# A nanobody against the Sin1 CRIM domain

The target is the CRIM domain of Drosophila melanogaster stress-activated map kinase-interacting protein 1 (Sin1): QSQLTEQLAKSPKQAQNRFIEFARFDGTSQVGMQTKRINVFLNMLPEPDRNYPLKICVVATAKIQEVIGFVCYRTSLQYPDVPLKSLQHYALYMTEDNDDMEDFPPLDNREPCSKFGFSQLTLAER

The starting binder is a 121-residue nanobody: EVQLVESGGGLVKPGGSLRLSCAASGFTFSGYIMAWFRQAPGKEREFVSAINTERRRMYVDSVKGRFTISRDNAKNSLYLQMNSLRAEDTAVYYCAAWSTDSPSINSASYWGQGTLVTVSS

Predicted structure:
Amino acid sequence: QSQLTEQLAKSPKQAQNRFIEFARFDGTSQVGMQTKRINVFLNMLPEPDRNYPLKICVVATAKIQEVIGFVCYRTSLQYPDVPLKSLQHYALYMTEDNDDMEDFPPLDNREPCSKFGFSQLTLAER
Amino acid sequence: EVQLVESGGGLVKPGGSLRLSCAASGFTFSGYIMAWFRQAPGKEREFVSAINTERRRMYVDSVKGRFTISRDNAKNSLYLQMNSLRAEDTAVYYCAAWSTDSPSINSASYWGQGTLVTVSS
Repeated sequence: QSQLTEQLAKSPKQAQNRFIEFARFDGTSQVGMQTKRINVFLNMLPEPDRNYPLKICVVATAKIQEVIGFVCYRTSLQYPDVPLKSLQHYALYMTEDNDDMEDFPPLDNREPCSKFGFSQLTLAER
Repeated sequence: EVQLVESGGGLVKPGGSLRLSCAASGFTFSGYIMAWFRQAPGKEREFVSAINTERRRMYVDSVKGRFTISRDNAKNSLYLQMNSLRAEDTAVYYCAAWSTDSPSINSASYWGQGTLVTVSS
């Protein structure tokens, strides 16, 4: 369990943390495990927040579906006033410097994140 | 019948260059996202590069600045110019096409048979 998960258990639960189950994929407190650091741009945020990535560290065995959940969890903590949809509405995309996230198909939800060679990804609605 | 036929692979020294080609037939080439994947011995197939119908390009981090993807819709051909080759680029390279119903980058509608690139001194 990450230290962040323990702190949330002790705090007032004012945020709607329907994504709390994904906190277990946090790699920052996982000594001796393979982890992967990813910068995730959050396309659902307004500017300027959309332009600054959420920096995450996840256990390398986490599937893309679980990484999406973890990103939603982290987003809900950092941006509590942004309404998030349920998990299935989002996908992780290869990050481009253009506005068209639909130019390419998303990463495969069922594959481990360690399989992909991207350190920058974008979370966006399907 | 859809066919994707890769060519241009071979043996090359580190620092060298190769140009891969993929000849496509049996579908409307200009309407598909085209991509290159590679599979090194003992590893799973991985994404290398893609080019969409508007010629926007995507590259995996490890090849950015060294590889250039391009397409010629008149010739139904996809290309990969590979420069500054390294031993880690050794793999079978596959041409792939994504239709509008492809759910992910590993769910291409069509795959070629591959062309071997060996980078060795």

The site lies mostly in target loops, with nonpolar M94, F104, P105, L107, F116 and F118 alongside charged E96, D103, D108, E111 and K115. The binder meets it with all three CDRs and part of its framework. Numbering is sequential along each chain, not by an antibody scheme.

All structures here are computed, so every binding effect is a prediction rather than a measurement. Each replacement is made in the working design, meaning the best so far.

## P103W

Binder P103, in CDR3, only grazes target P106. Is P103W positive, negative or null for affinity?

Prediction: Null, most likely. Tryptophan rests against target F104 and P105, while elsewhere binder E44 loses its salt bridge to target K115. Gains and losses may cancel, and proline stays.

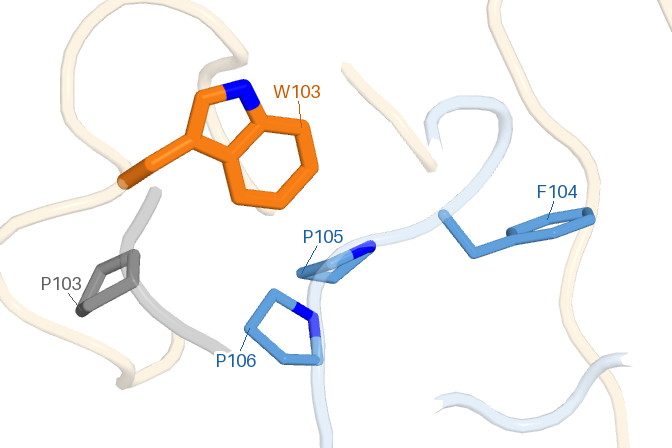
Binder P103W is shown with the old side chain gray, the new one orange, and target F104, P105 and P106 blue. Each close-up shows one of several predicted models, with close polar atoms joined by dashes; the text follows the consensus of the predictions, so the two can differ.

## S104A

Binder S104, in CDR3, lies against target D108. Is S104A predicted to strengthen or weaken binding?

Prediction: Neither; binding stays about the same. Alanine still touches target D108, suggesting that the serine hydroxyl is dispensable here. The working design is unchanged.

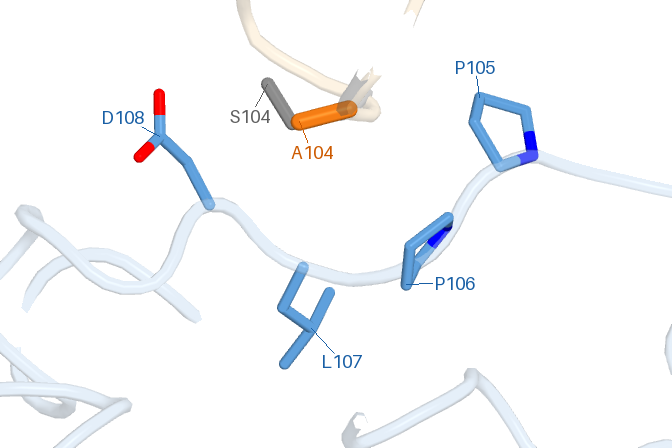
Binder S104A is shown with target P105, P106, L107 and D108.

## S104V

Branched valine replaces the same binder serine beside target D108. What is the expected binding outcome of S104V?

Prediction: Probably diminished binding. Valine keeps the contact, but its larger nonpolar surface may screen the aspartate from water without offering a hydrogen bond. Serine stays.

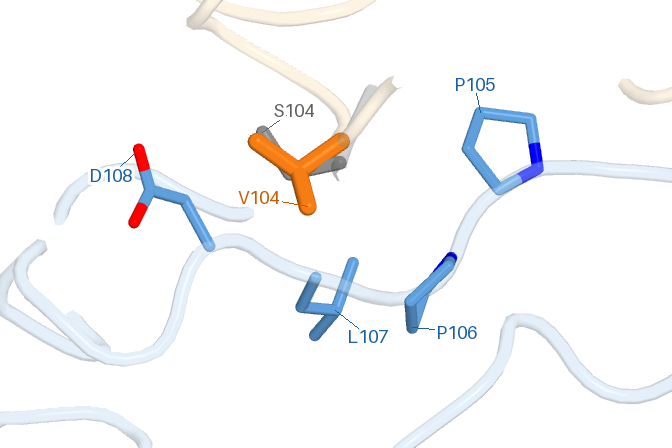
Binder S104V is shown with target P105, P106, L107 and D108.

## S104M

Long, flexible methionine replaces binder S104, the neighbor of target D108. Does S104M rate as positive, negative or null for affinity?

Prediction: Negative, most likely. Methionine reaches target R110 as well as D108, while binder I105 loses contact with target P105. A greasy chain seems ill suited to these charged neighbors, and it is not kept.

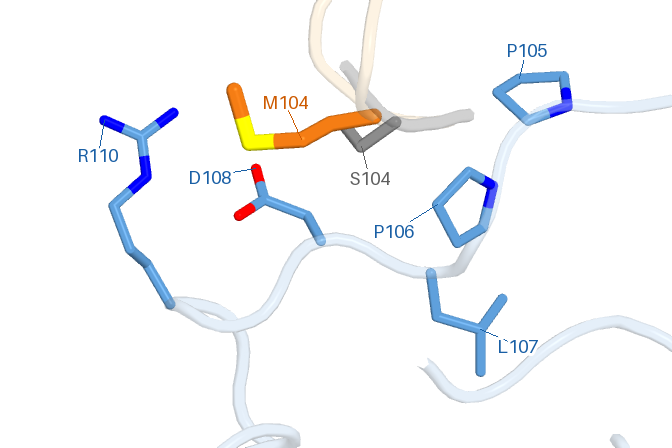
Binder S104M is shown with target P105, P106, L107, D108 and R110.

## N106W

Binder N106, in CDR3, lightly brushes target D108, E111, K115 and F116. Should N106W be expected to strengthen or weaken binding?

Prediction: Neither; binding is much as before. Tryptophan lies against target L107, D108 and F116, but binder W98 and I105 both lose touch with target P105, possibly offsetting the gain. Asparagine stays.

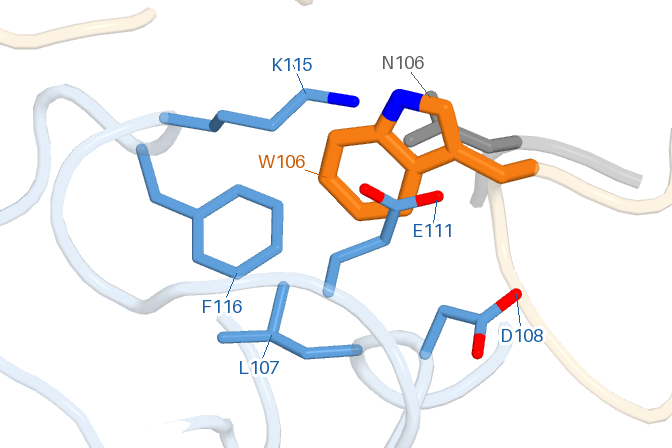
Binder N106W is shown with target L107, D108, E111, K115 and F116.

## R56K

Binder R56, in CDR2, forms a salt bridge with target D103. What is R56K expected to do to binding?

Prediction: Probably improve it slightly. Lysine pairs with both target D100 and D103 and settles against D103 and F104. Its slimmer tip may fit this acidic loop better while preserving the positive charge. R56K enters the working design.

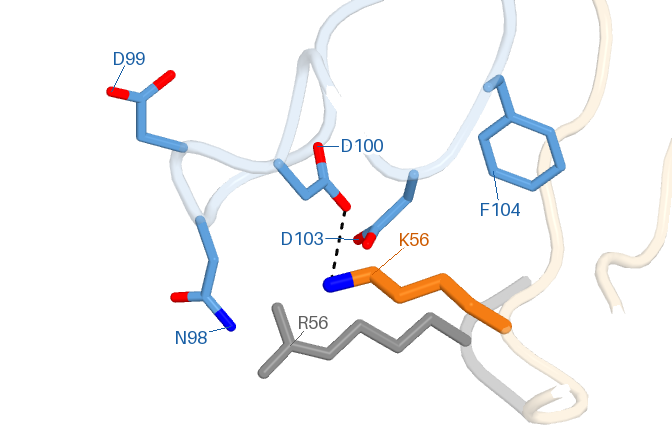
Binder R56K is shown with target N98, D99, D100, D103 and F104.

## A50Y

Binder A50, in CDR2, sits against target F104. Is A50Y positive, negative or null for affinity?

Prediction: Strongly negative, most likely. Tyrosine touches target D103 and F104 and hydrogen-bonds to the D103 backbone, but the binder shifts and its I33 loses contact with target F104. The ring probably needs more room than this spot offers. Alanine stays.

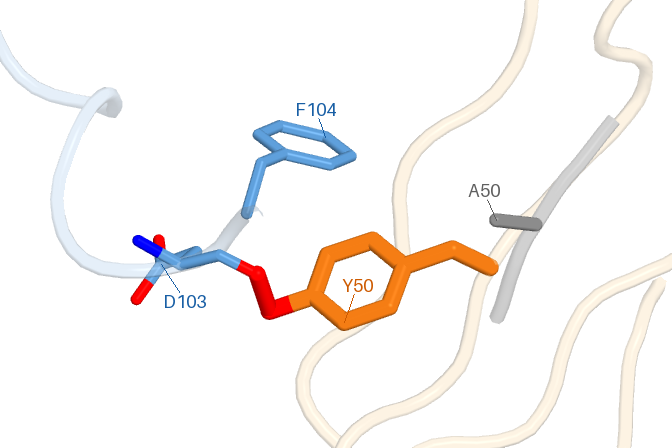
Binder A50Y is shown with target D103 and F104.

## S104N

In the working design, binder S104 touches target D108 and hydrogen-bonds to it. Is S104N predicted to strengthen or weaken binding?

Prediction: It is predicted to strengthen it. Asparagine keeps the contact without that hydrogen bond, while nearby binder N106 gains hydrogen bonds to target D108 and E111. The benefit may therefore come from how CDR3 settles against the acidic patch. S104N is carried forward.

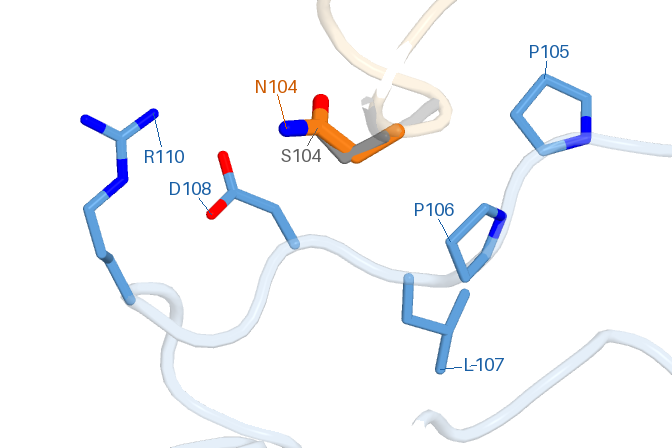
Binder S104N is shown with target P105, P106, L107, D108 and R110.

## M58V

Binder M58, in CDR2, spans target M94, T95, E96 and F104. What binding outcome is expected from M58V?

Prediction: Probably unchanged binding. The shorter valine reaches only target M94 and F104, and the backbone of binder Y59 gains a hydrogen bond to target E96. Keeping the nonpolar contacts may be enough. Methionine stays.

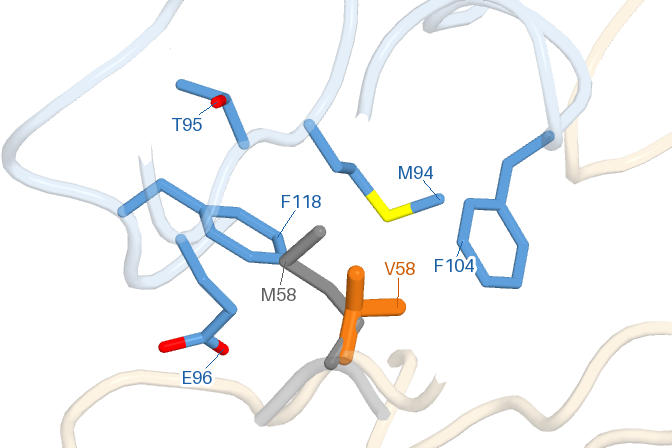
Binder M58V is shown with target M94, T95, E96, F104 and F118.

## N104V

Binder N104 rests against target D108. Does N104V count as positive, negative or null for affinity?

Prediction: Strongly negative, most likely. Valine contacts target L107 and D108, but binder E44 loses its salt bridge to target K115, and binder D61 its backbone hydrogen bond to target G117. Nonpolar bulk again appears unwelcome beside the aspartate, so asparagine remains.

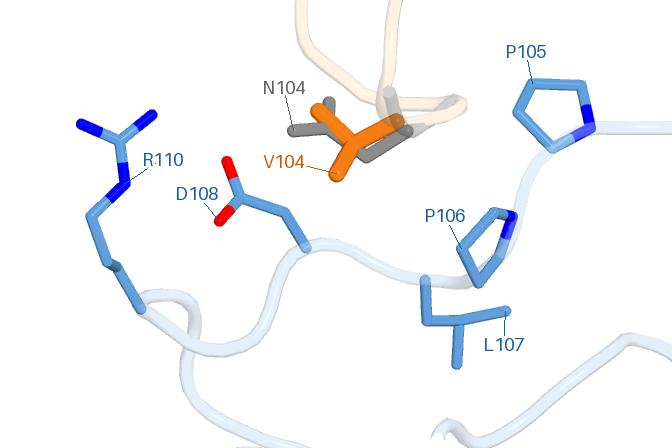
Binder N104V is shown with target P105, P106, L107, D108 and R110.

## A50F

Phenylalanine replaces binder A50, which touches target F104. Is A50F predicted to strengthen or weaken binding?

Prediction: It is predicted to weaken it greatly. The ring meets target M94, F104 and P105, while binder D61 loses packing against target G117 and F118. Since tyrosine fares similarly, size is a likelier cause than its hydroxyl. Alanine is retained.

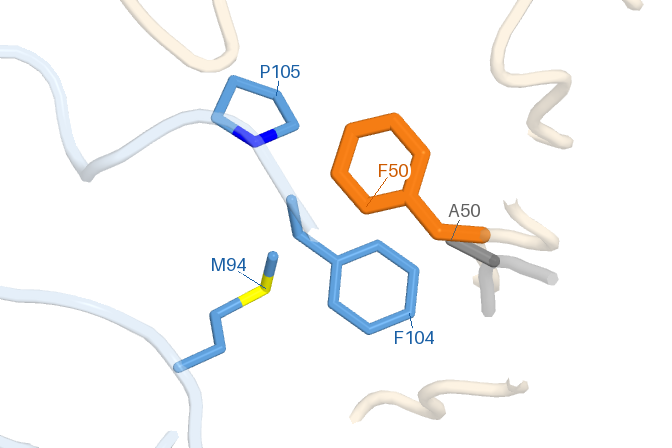
Binder A50F is shown with target M94, F104 and P105.

## M58L

Leucine replaces binder M58, which contacts target M94, T95, E96 and F104. What is the expected effect of M58L?

Prediction: Probably no change in binding. Leucine keeps the same partners, as might be expected of a nonpolar side chain of similar size. The working design retains methionine.

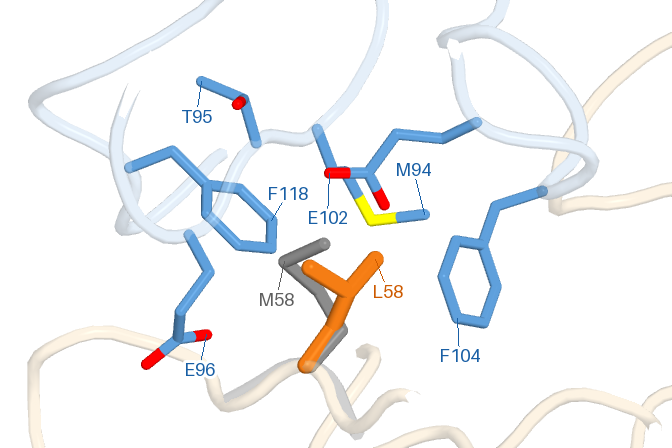
Binder M58L is shown with target M94, T95, E96, E102, F104 and F118.

## S102A

Binder S102, in CDR3, makes only glancing contact with target P105. Is S102A positive, negative or null for affinity?

Prediction: Slightly positive, most likely. Alanine nestles against target P105, whose nonpolar ring probably suits a methyl group better than a hydroxyl. S102A joins the working design.

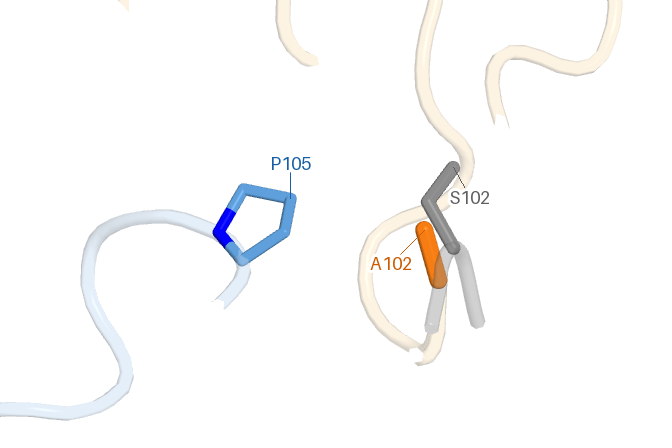
Binder S102A is shown with target P105.

## M58V alongside S102A

Binder M58 now touches target M94, T95, F104 and F118. In this setting, is M58V predicted to strengthen or weaken binding?

Prediction: Neither; binding stays about level. Valine again keeps target M94 and F104, which may be the contacts that matter here. Binder K64 loses a salt bridge to target E96 with no evident net cost. Methionine stays.

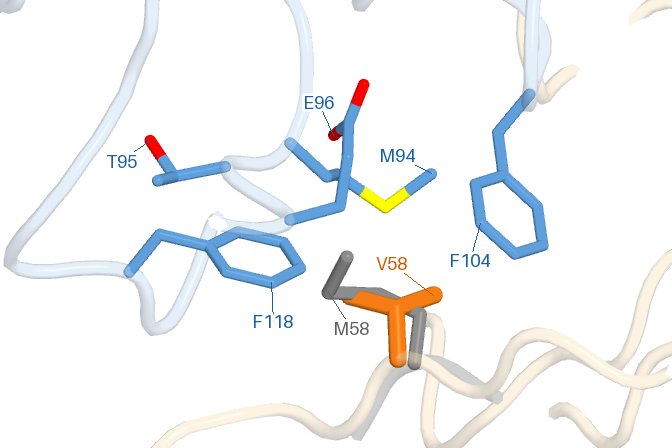
Binder M58V is shown with target M94, T95, E96, F104 and F118.

## R56K, S102A and S104N together

The best design overall carries these three replacements and is predicted to bind far better than the start, with a confidently modeled interface.

Its sequence is: EVQLVESGGGLVKPGGSLRLSCAASGFTFSGYIMAWFRQAPGKEREFVSAINTERKRMYVDSVKGRFTISRDNAKNSLYLQMNSLRAEDTAVYYCAAWSTDAPNINSASYWGQGTLVTVSS

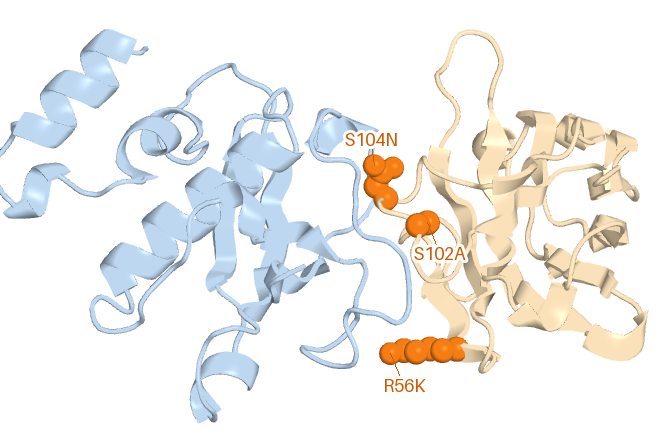
The final complex shows the target in pale blue, the binder in pale orange, and the replaced binder side chains K56, A102 and N104 as orange spheres.

## What does this target want from a binder?

The predictions favor close-fitting cover for the target's nonpolar residues. Binder I33, A50, N52, K56 and M58 surround target F104, binder F47 and M58 cover target M94 and F118, and binder W98, A102 and I105 meet target P105. On the binder, position 50 does best with small alanine, 102 slightly prefers alanine to serine, and 58 accepts methionine, leucine or valine.

Near the target's acidic residues, they favor polar partners: lysine at binder 56 for target D103, and asparagine at binder 104 beside target D108. Binder N106 hydrogen-bonds to target D108 and E111, although tryptophan is tolerated there in the starting design. Binder D61 adds framework hydrogen bonds to target G117 and S119.

The predictions argue against aromatic rings at binder 50 and against valine or methionine at binder 104. Tryptophan at binder 103 or 106 adds local contact without a predicted gain, so fit and matching polarity appear to count for more than size.